Side-chain changes in a nanobody directed at a Solimonas heavy-metal-associated domain

The target is a heavy-metal-associated domain-containing protein from Solimonas, and the sequence used may represent one domain of it.

Target sequence: MSATDYRYHLPDLHCESCERAVRRRLAREPQVESVDVDLAGRQIVVHGRAPGLDAALRAALQSAGFQPQPGAPGDA

The binder is a 113-residue nanobody, numbered sequentially rather than by an antibody scheme.

Starting sequence: QVQLQESGGGLVQAGGSLRLSCAASGNISSLYLMGWYRQAPGKEREFVAAIFSSGSTNYADSVKGRFTISRDNAKNTVYLQMNSLKPEDTAVYYCASILDDYWGQGTQVTVSS

Structure prediction before any mutation:
């Protein structure tokens, strides 16, 4: 269950309107439980209800105009 | 508020090209992320391409290599150059100010086989 977090870097995520657009688009996905947004780091963490959501989440973020890249959950 | 007006649609034979334009007016801050979407009869509206004010672009896989999105910030206009058109590209094409969720009225593109 804990391995259902999905981390993305969104290079163009730099404003509250960008964050709102991401949250609105991901709210349409029934398997998304919640989203954490780090505007300063331009990263998000999507807390999913199931494994295997990466392709669907990337497609949702792309359809909102972003280019999701793998998130870096720490440089370690 | 922003107003979006699409133009350039029409009938074209497969393999042909069209260039769509989207003129934006109103609150210039809503131009940070502009995009094109399309909706074919009986299908959900789908993403085609997006362009940020930085010039970064993003494309749906189905149009990569054939479509090019560009913008002219001096004219507040976004373009979609569509090359190598296929019958499956037939749809109403909508311009959008994505961050504000504003949409144009759409322009019909019909690609005959």
């Amino acid at each position: 269950m804990s391995a259902t977090d999905y981390r993305y870097h969104l290079p163009d995520l730099h404003c509250e309107s960008c964050e709102r657009a991401v949250r609105r688009r991901l709210a349409r996905e029934p398997q998304v439980e919640s989203v954490d947004v780090d505007l300063a780091g331009r990263q998000i963490v999507v807390h999913g209800r199931a494994p295997g959501l990466d392709a669907a989440l990337r497609a949702a973020l792309q359809s909102a105009g972003f280019q999701p890249q793998p998130g870096a959950p720490g440089d370690a | 508020q922003v107003q979006l007006q699409e133009s350039g649609g029409g009938l074209v034979q497969a393999g042909g090209s069209l260039r769509l334009s989207c003129a934006a007016s109103g609150n210039i801050s809503s131009l940070y992320l502009m995009g094109w979407y399309r909706q074919a009869p009986g299908k959900e509206r789908e993403f085609v391409a997006a362009i940020f004010s930085s010039g970064s672009t993003n494309y749906a896989d189905s149009v990569k290599g054939r479509f090019t999105i560009s913008r002219d910030n001096a004219k507040n206009t976004v373009y979609l150059q569509m090359n190598s058109l296929k019958p499956e590209d037939t749809a109403v094409y909508y311009c959008a100010s994505i961050l504000d969720d504003y949409w144009g009225q759409g322009t019909q593109v019909t690609v005959s086989s």

The target site combines loop residues (Asp12, His14, Cys15, Gly65, Phe66 and Gln67) with helical ones (Ser17, Cys18, Arg20, Ala21, Arg24, Gln62, Ser63 and Ala64). All structures and binding effects described here are computed, and none has been measured. Every change is made in the binder, and each variant is compared with the reference, the best design up to that point. The first reference is the starting design, which the model cannot place on the target with confidence.

1. The first variant changes tyrosine 59 to histidine in CDR2, where no contacts can yet be assigned. Swapping in histidine is predicted to leave the nanobody a stronger binder, and the variant becomes the reference. His59 makes no steady contact with the target, so the contacts do not explain the gain.

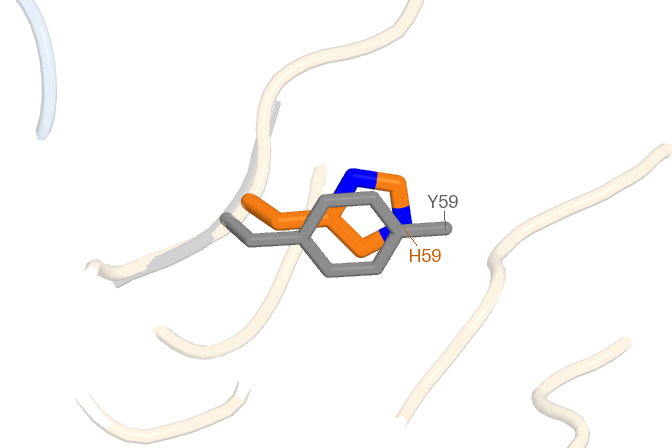
Tyrosine 59 to histidine, with the old side chain gray and the new one orange; target residues, blue in these close-ups, are too distant to appear. Throughout, dashed lines are the polar contacts of just the one model drawn; only those that persist from model to model count as bonds in the text.

2. Leucine 33 in CDR1, which rests against the target's Phe66, is changed to aspartate. This makes predicted binding much weaker, and the reference stands. The variant has no reliable placement, probably because a carboxylate is a poor partner for a nonpolar ring.

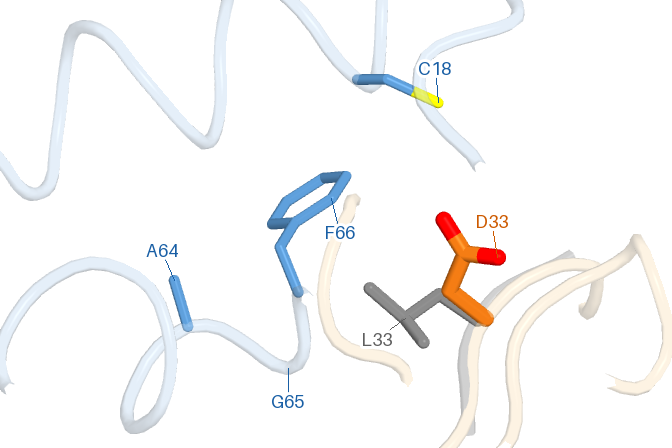
Leucine 33 to aspartate, overlaid on the reference pose near target Cys18, Ala64, Gly65 and Phe66.

3. Leucine 33 to arginine is combined with phenylalanine 52 to histidine in CDR2. Both original residues touch the target's Phe66, and Phe52 also lies against its Asp12 and Gly65. In the model, the pair renders the binder far less sticky and is dropped. No dependable complex emerges; both changes add polarity around Phe66, but their effects cannot be separated here.

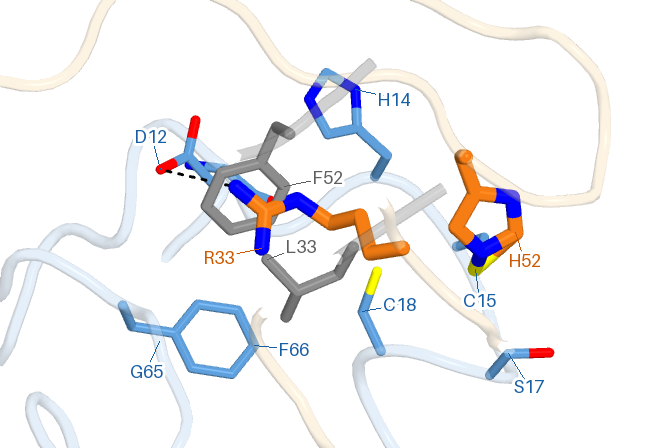
Leucine 33 to arginine and phenylalanine 52 to histidine, with target Asp12, Cys18, Gly65 and Phe66.

4. Phenylalanine 52 to histidine is next made alone, replacing the ring that meets target Asp12, Gly65 and Phe66. The predicted interaction loses much strength against the reference, which is retained. This change is therefore enough to leave the pose uncertain, perhaps because the smaller, more polar imidazole covers the patch less well.

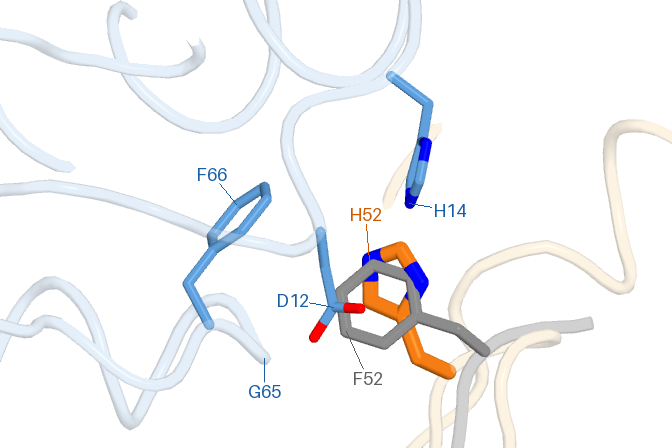
Phenylalanine 52 to histidine, with target Asp12, His14, Gly65 and Phe66.

5. This variant changes leucine 33 to serine, again at the contact with target Phe66. With serine swapped in, the nanobody is expected to be a much weaker binder, and the change is discarded. The model finds no convincing fit. Since a neutral residue fares like aspartate, the loss of leucine's nonpolar bulk is a likelier cause than charge alone.

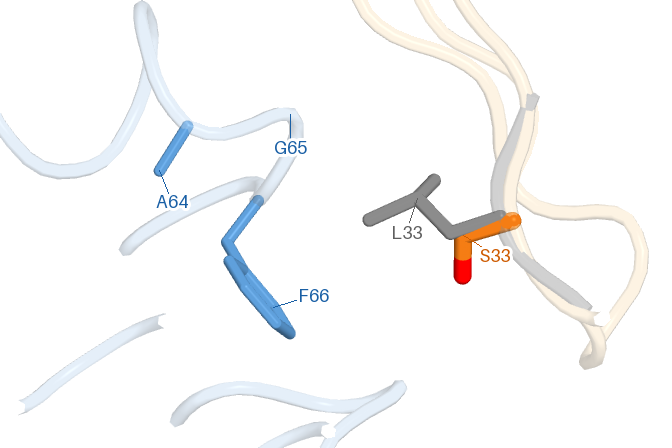
Leucine 33 to serine, overlaid on the reference pose beside target Ala64, Gly65 and Phe66.

6. Tyrosine 32 to arginine in CDR1 accompanies phenylalanine 52 to proline. Tyr32 lies against the target's His14 and Cys18, and Phe52 against its Asp12, Gly65 and Phe66. Together the changes make computed binding far weaker, and neither is kept. The placement becomes unreliable; two aromatic surfaces are gone, and either loss could be responsible.

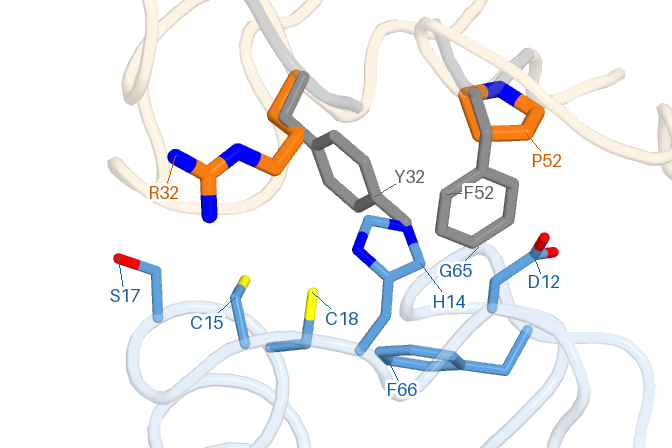
Tyrosine 32 to arginine and phenylalanine 52 to proline, with target Asp12, His14, Cys18 and Phe66.

7. Asparagine 58 to leucine in CDR2 is paired with leucine 99 to threonine in CDR3. Asn58 touches target Gln67, while Leu99 touches target Ser17 and Cys18. The modelled binder is rendered much less sticky, so the reference is unchanged. Its position is unresolved. Leucine may suit the polar Gln67 poorly, but the threonine could equally be at fault.

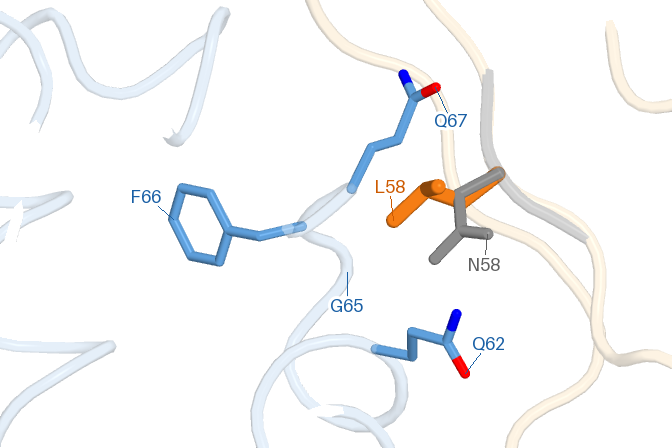
Asparagine 58 to leucine, overlaid on the reference pose near target Gln62, Gly65, Phe66 and Gln67.

8. Phenylalanine 52 to leucine and leucine 99 to valine alter the contacts with target Asp12, Gly65 and Phe66 and with target Ser17 and Cys18, respectively. The predicted interaction falls far below that of the reference, and the pair is set aside. No trustworthy pose remains although both residues are still nonpolar, suggesting that shape matters at one or both positions.

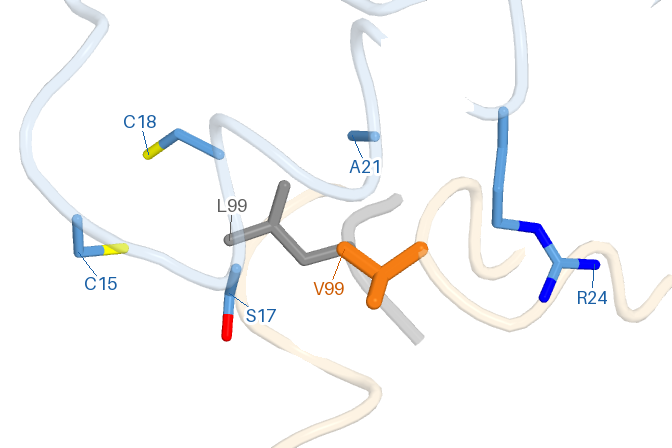
Leucine 99 to valine, with target Cys15, Ser17, Cys18, Ala21 and Arg24.

9. A single change, phenylalanine 52 to valine, puts a branched side chain where the ring meets target Asp12, Gly65 and Phe66. The swap is predicted to leave a far weaker binder and is not adopted. The model cannot settle on a complex, plausibly because valine is too short to span these residues.

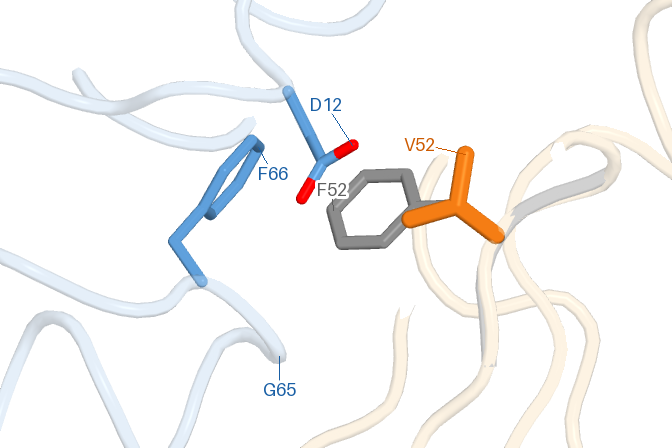
Phenylalanine 52 to valine, overlaid on the reference pose by target Asp12, Gly65 and Phe66.

10. Tyrosine 32 to serine and leucine 99 to lysine replace two neighbors of target Cys18, which also touch target His14 and Ser17, respectively. They make predicted binding much weaker, and the reference holds. The binding position is again uncertain. Serine may uncover the cysteine, or lysine may be repelled by the target's Arg20 and Arg24.

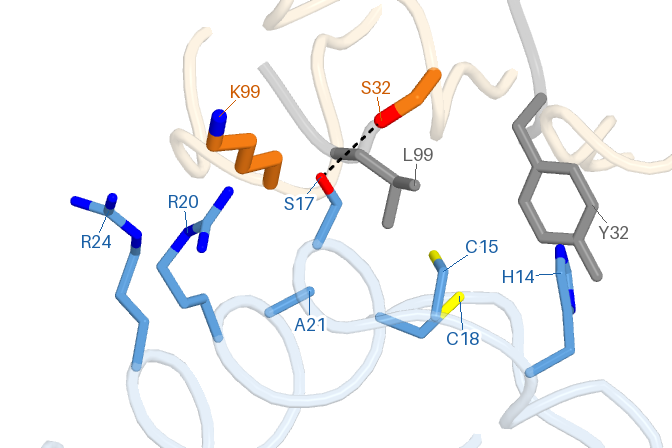
Tyrosine 32 to serine and leucine 99 to lysine, with target His14, Ser17, Cys18, Arg20 and Arg24.

11. In CDR2, alanine 50 to glutamine is made with asparagine 58 to aspartate. Ala50 sits against target Gly65, and Asn58 against target Gln67. These changes render the binder far less sticky in the prediction and are abandoned. Without a credible pose, crowding by glutamine and an unwelcome charge on aspartate both remain possible explanations.

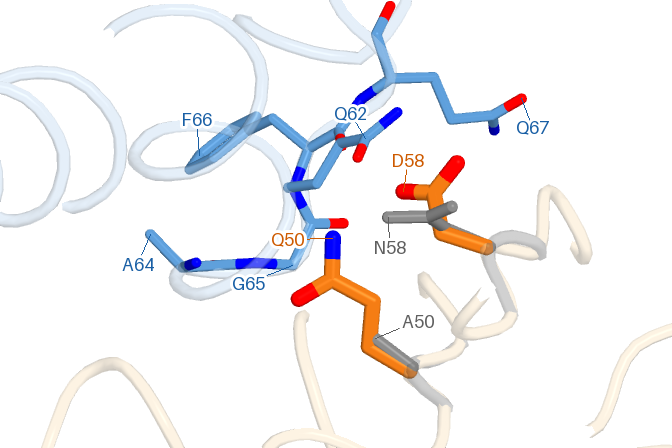
Alanine 50 to glutamine and asparagine 58 to aspartate, overlaid on the reference pose near target Gly65, Phe66 and Gln67.

12. Phenylalanine 52 to tyrosine adds a hydroxyl to the ring that contacts target Asp12, Gly65 and Phe66. The computed interaction loses a great deal of strength, so phenylalanine stays. Even this small addition leaves the placement in doubt, which suggests a close fit with little tolerance for extra size or polarity.

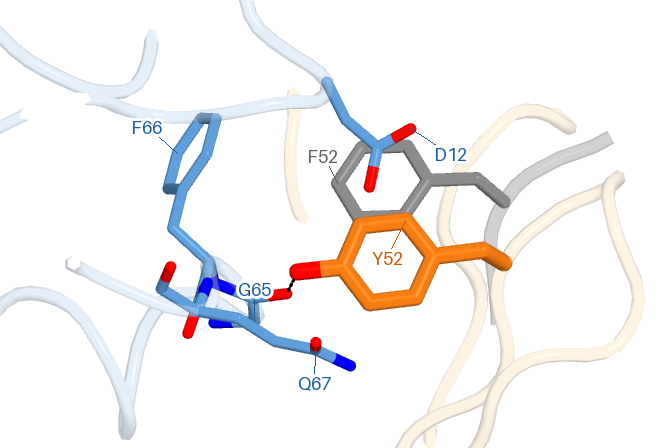
Phenylalanine 52 to tyrosine, with target Asp12, Gly65, Phe66 and Gln67.

13. Phenylalanine 52 to lysine, at target Asp12, Gly65 and Phe66, is joined by asparagine 58 to tyrosine, at target Gln67. Swapping in both is expected to leave a much weaker binder, and neither is carried forward. No reliable complex results. Lysine could in principle pair with Asp12, but losing the ring probably costs more; the tyrosine's share is unknown.

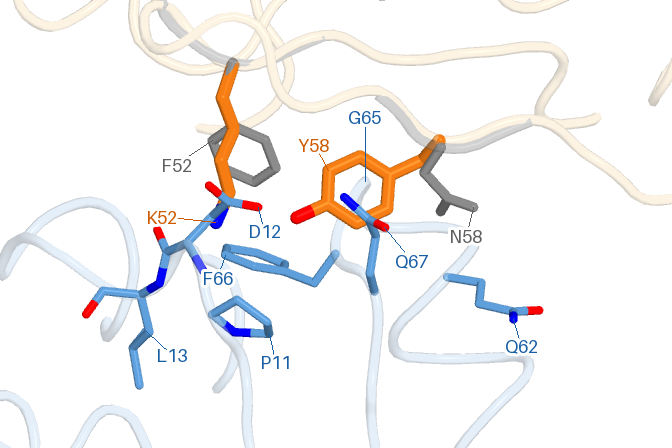
Phenylalanine 52 to lysine and asparagine 58 to tyrosine, overlaid on the reference pose near target Asp12, Phe66 and Gln67.

14. In CDR3, isoleucine 98 to leucine accompanies leucine 99 to phenylalanine. Ile98 forms a backbone hydrogen bond to target Arg24, and Leu99 touches target Ser17 and Cys18. The changes make modelled binding far weaker and are rejected. The pose is no longer dependable, perhaps because the ring crowds the helix or because leucine reshapes the loop.

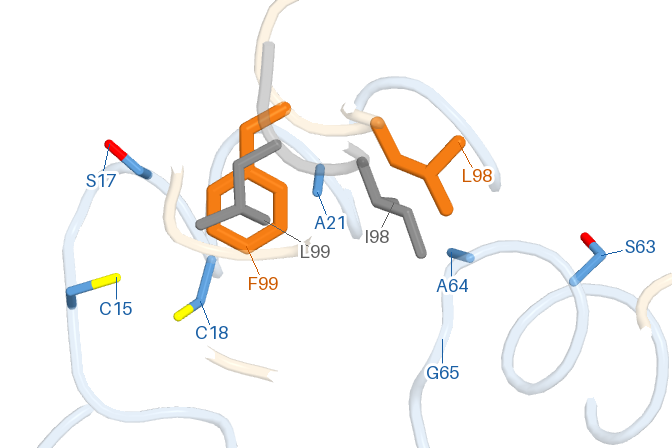
Isoleucine 98 to leucine and leucine 99 to phenylalanine, with target Ser17, Cys18, Ala21 and Ala64.

15. Asparagine 58 to serine and leucine 99 to alanine shorten the side chains facing target Gln67 and target Ser17 and Cys18, respectively. In the model, they render the binder much stickier, and this variant becomes the reference. Ser58 still touches Gln67 and adds a hydrogen bond to the backbone of target Gly65. Ala99 keeps Ser17, releases Cys18 and hydrogen-bonds through its backbone to target Arg24. Elsewhere, the binder's Tyr32 shifts from Cys18 to Ser17, Phe52 reaches Cys18 and Ile98 meets target Ala64, while Phe47 and Ala50 lose target Gln62 and Gly65, respectively. Smaller residues may let the surfaces settle together better, though neither change can be credited alone.

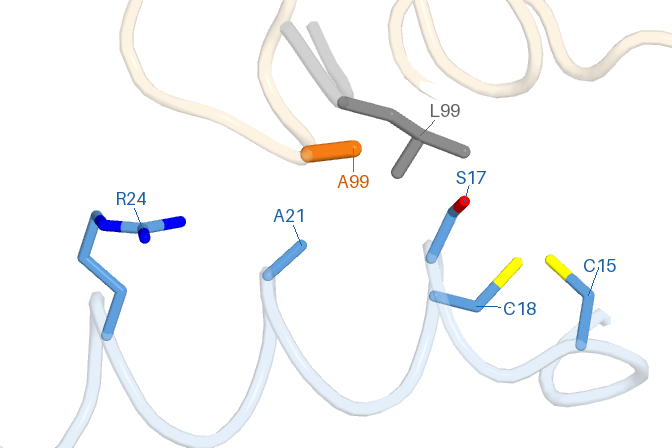
Leucine 99 to alanine, with target Cys15, Ser17, Cys18, Ala21 and Arg24.

16. Serine 54 in CDR2, which has no steady contact with the target, is changed to histidine. The predicted interaction gains strength over the reference, and the change is carried forward. His54 lies against target Asp12 and His14 and hydrogen-bonds to both, while the binder's Tyr32 regains target Cys18. The longer imidazole, able to donate and accept hydrogen bonds, appears to reach polar partners that serine cannot.

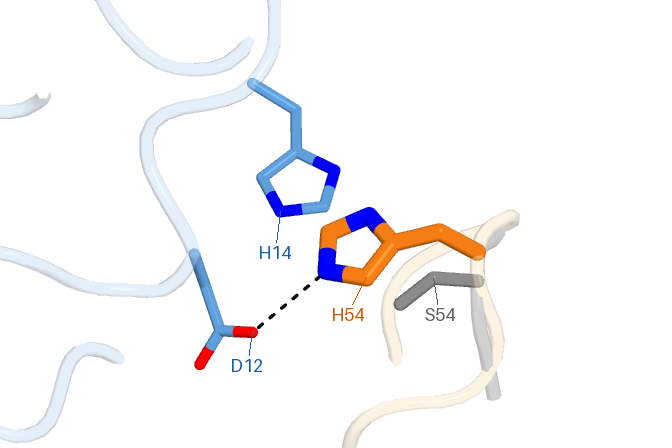
Serine 54 to histidine, with target Asp12 and His14.

17. Phenylalanine 52 to valine is combined with alanine 99 to phenylalanine. Phe52 now touches target Asp12, Cys18, Gly65 and Phe66, while Ala99 touches target Ser17 and bonds through its backbone to Arg24. The double swap is predicted to leave a far weaker binder, and the reference is kept. The placement cannot be trusted. Valine alone had this effect in variant 9, so the contribution of Phe99 remains unclear.

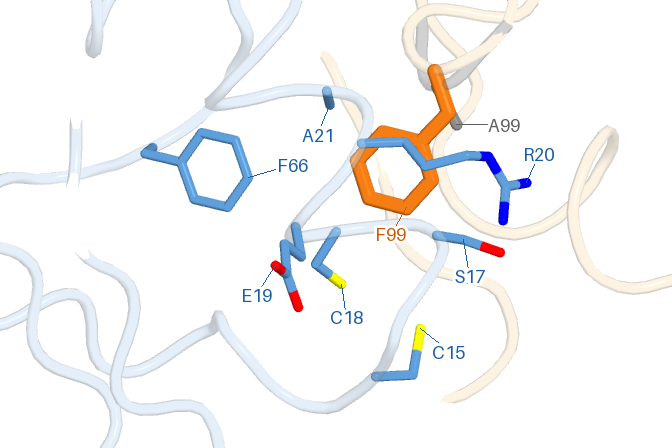
Alanine 99 to phenylalanine, overlaid on the reference pose near target Ser17, Cys18, Arg20 and Ala21.

18. Phenylalanine 52 to histidine is revisited in the current reference, where the ring contacts target Asp12, Cys18, Gly65 and Phe66. It makes predicted binding much weaker and is not retained. This time a pose persists: His52 touches Asp12 and Phe66 and hydrogen-bonds to the Gly65 backbone, but both it and the binder's Tyr32 lose Cys18. The added bond apparently cannot compensate for the lost nonpolar packing.

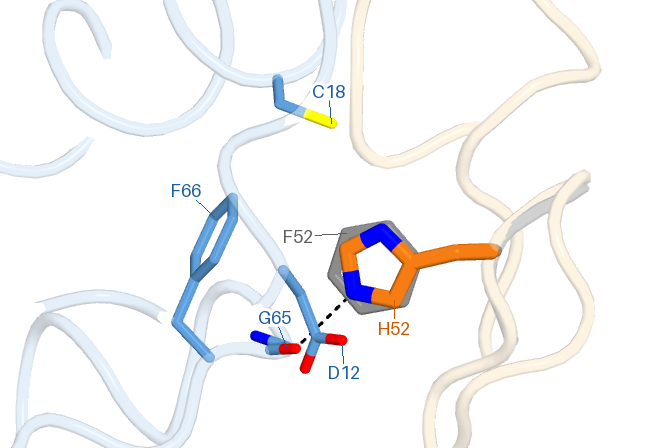
Phenylalanine 52 to histidine, with target Asp12, Cys18, Gly65 and Phe66.

The best design overall is variant 16, which carries His54, Ser58, His59 and Ala99. It has a confidently modelled interface and is predicted to bind far more strongly than the starting design.

Final sequence: QVQLQESGGGLVQAGGSLRLSCAASGNISSLYLMGWYRQAPGKEREFVAAIFSHGSTSHADSVKGRFTISRDNAKNTVYLQMNSLKPEDTAVYYCASIADDYWGQGTQVTVSS

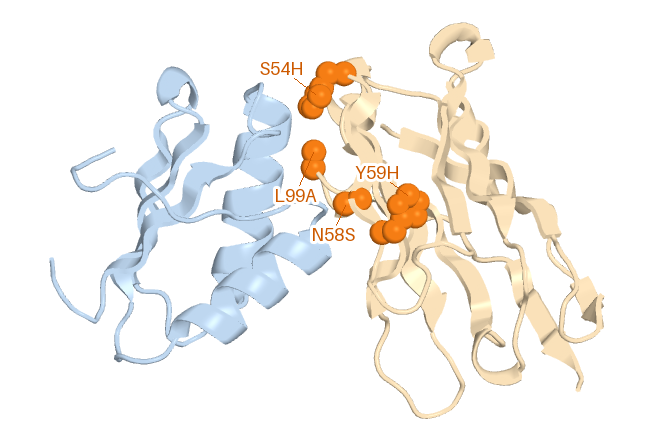
The final complex, with the target pale blue, the binder pale orange and the side chains that differ from the start as orange spheres.

Against this target, the predictions favor a nonpolar core, with the binder's Phe52 covering target Asp12, Cys18, Gly65 and Phe66, and its Leu33 also resting on Phe66. The binder's Tyr32 covers target Cys15, Ser17 and Cys18, although it is never varied alone. Around this core they favor histidine at 54, for hydrogen bonds to target Asp12 and His14, and the small pair of serine at 58 and alanine at 99. Histidine at 59 is preferred to tyrosine without an evident contact.

Other binder residues support the modelled interface but are not varied. Asp100 forms a salt bridge with target Arg20, and Asp101 lies against Arg24. Ser29, Ser56 and Thr57 hydrogen-bond to target Ser17, Asp12 and Gln67, respectively, while the framework residues Tyr37 and Phe47 engage target Ser63.

The predictions argue against every replacement tried for Phe52, even tyrosine, and against polar or charged residues at 33. Bulky or charged residues at 58 and 99 also appear unfavorable, with the caveat that each is tested only alongside another change.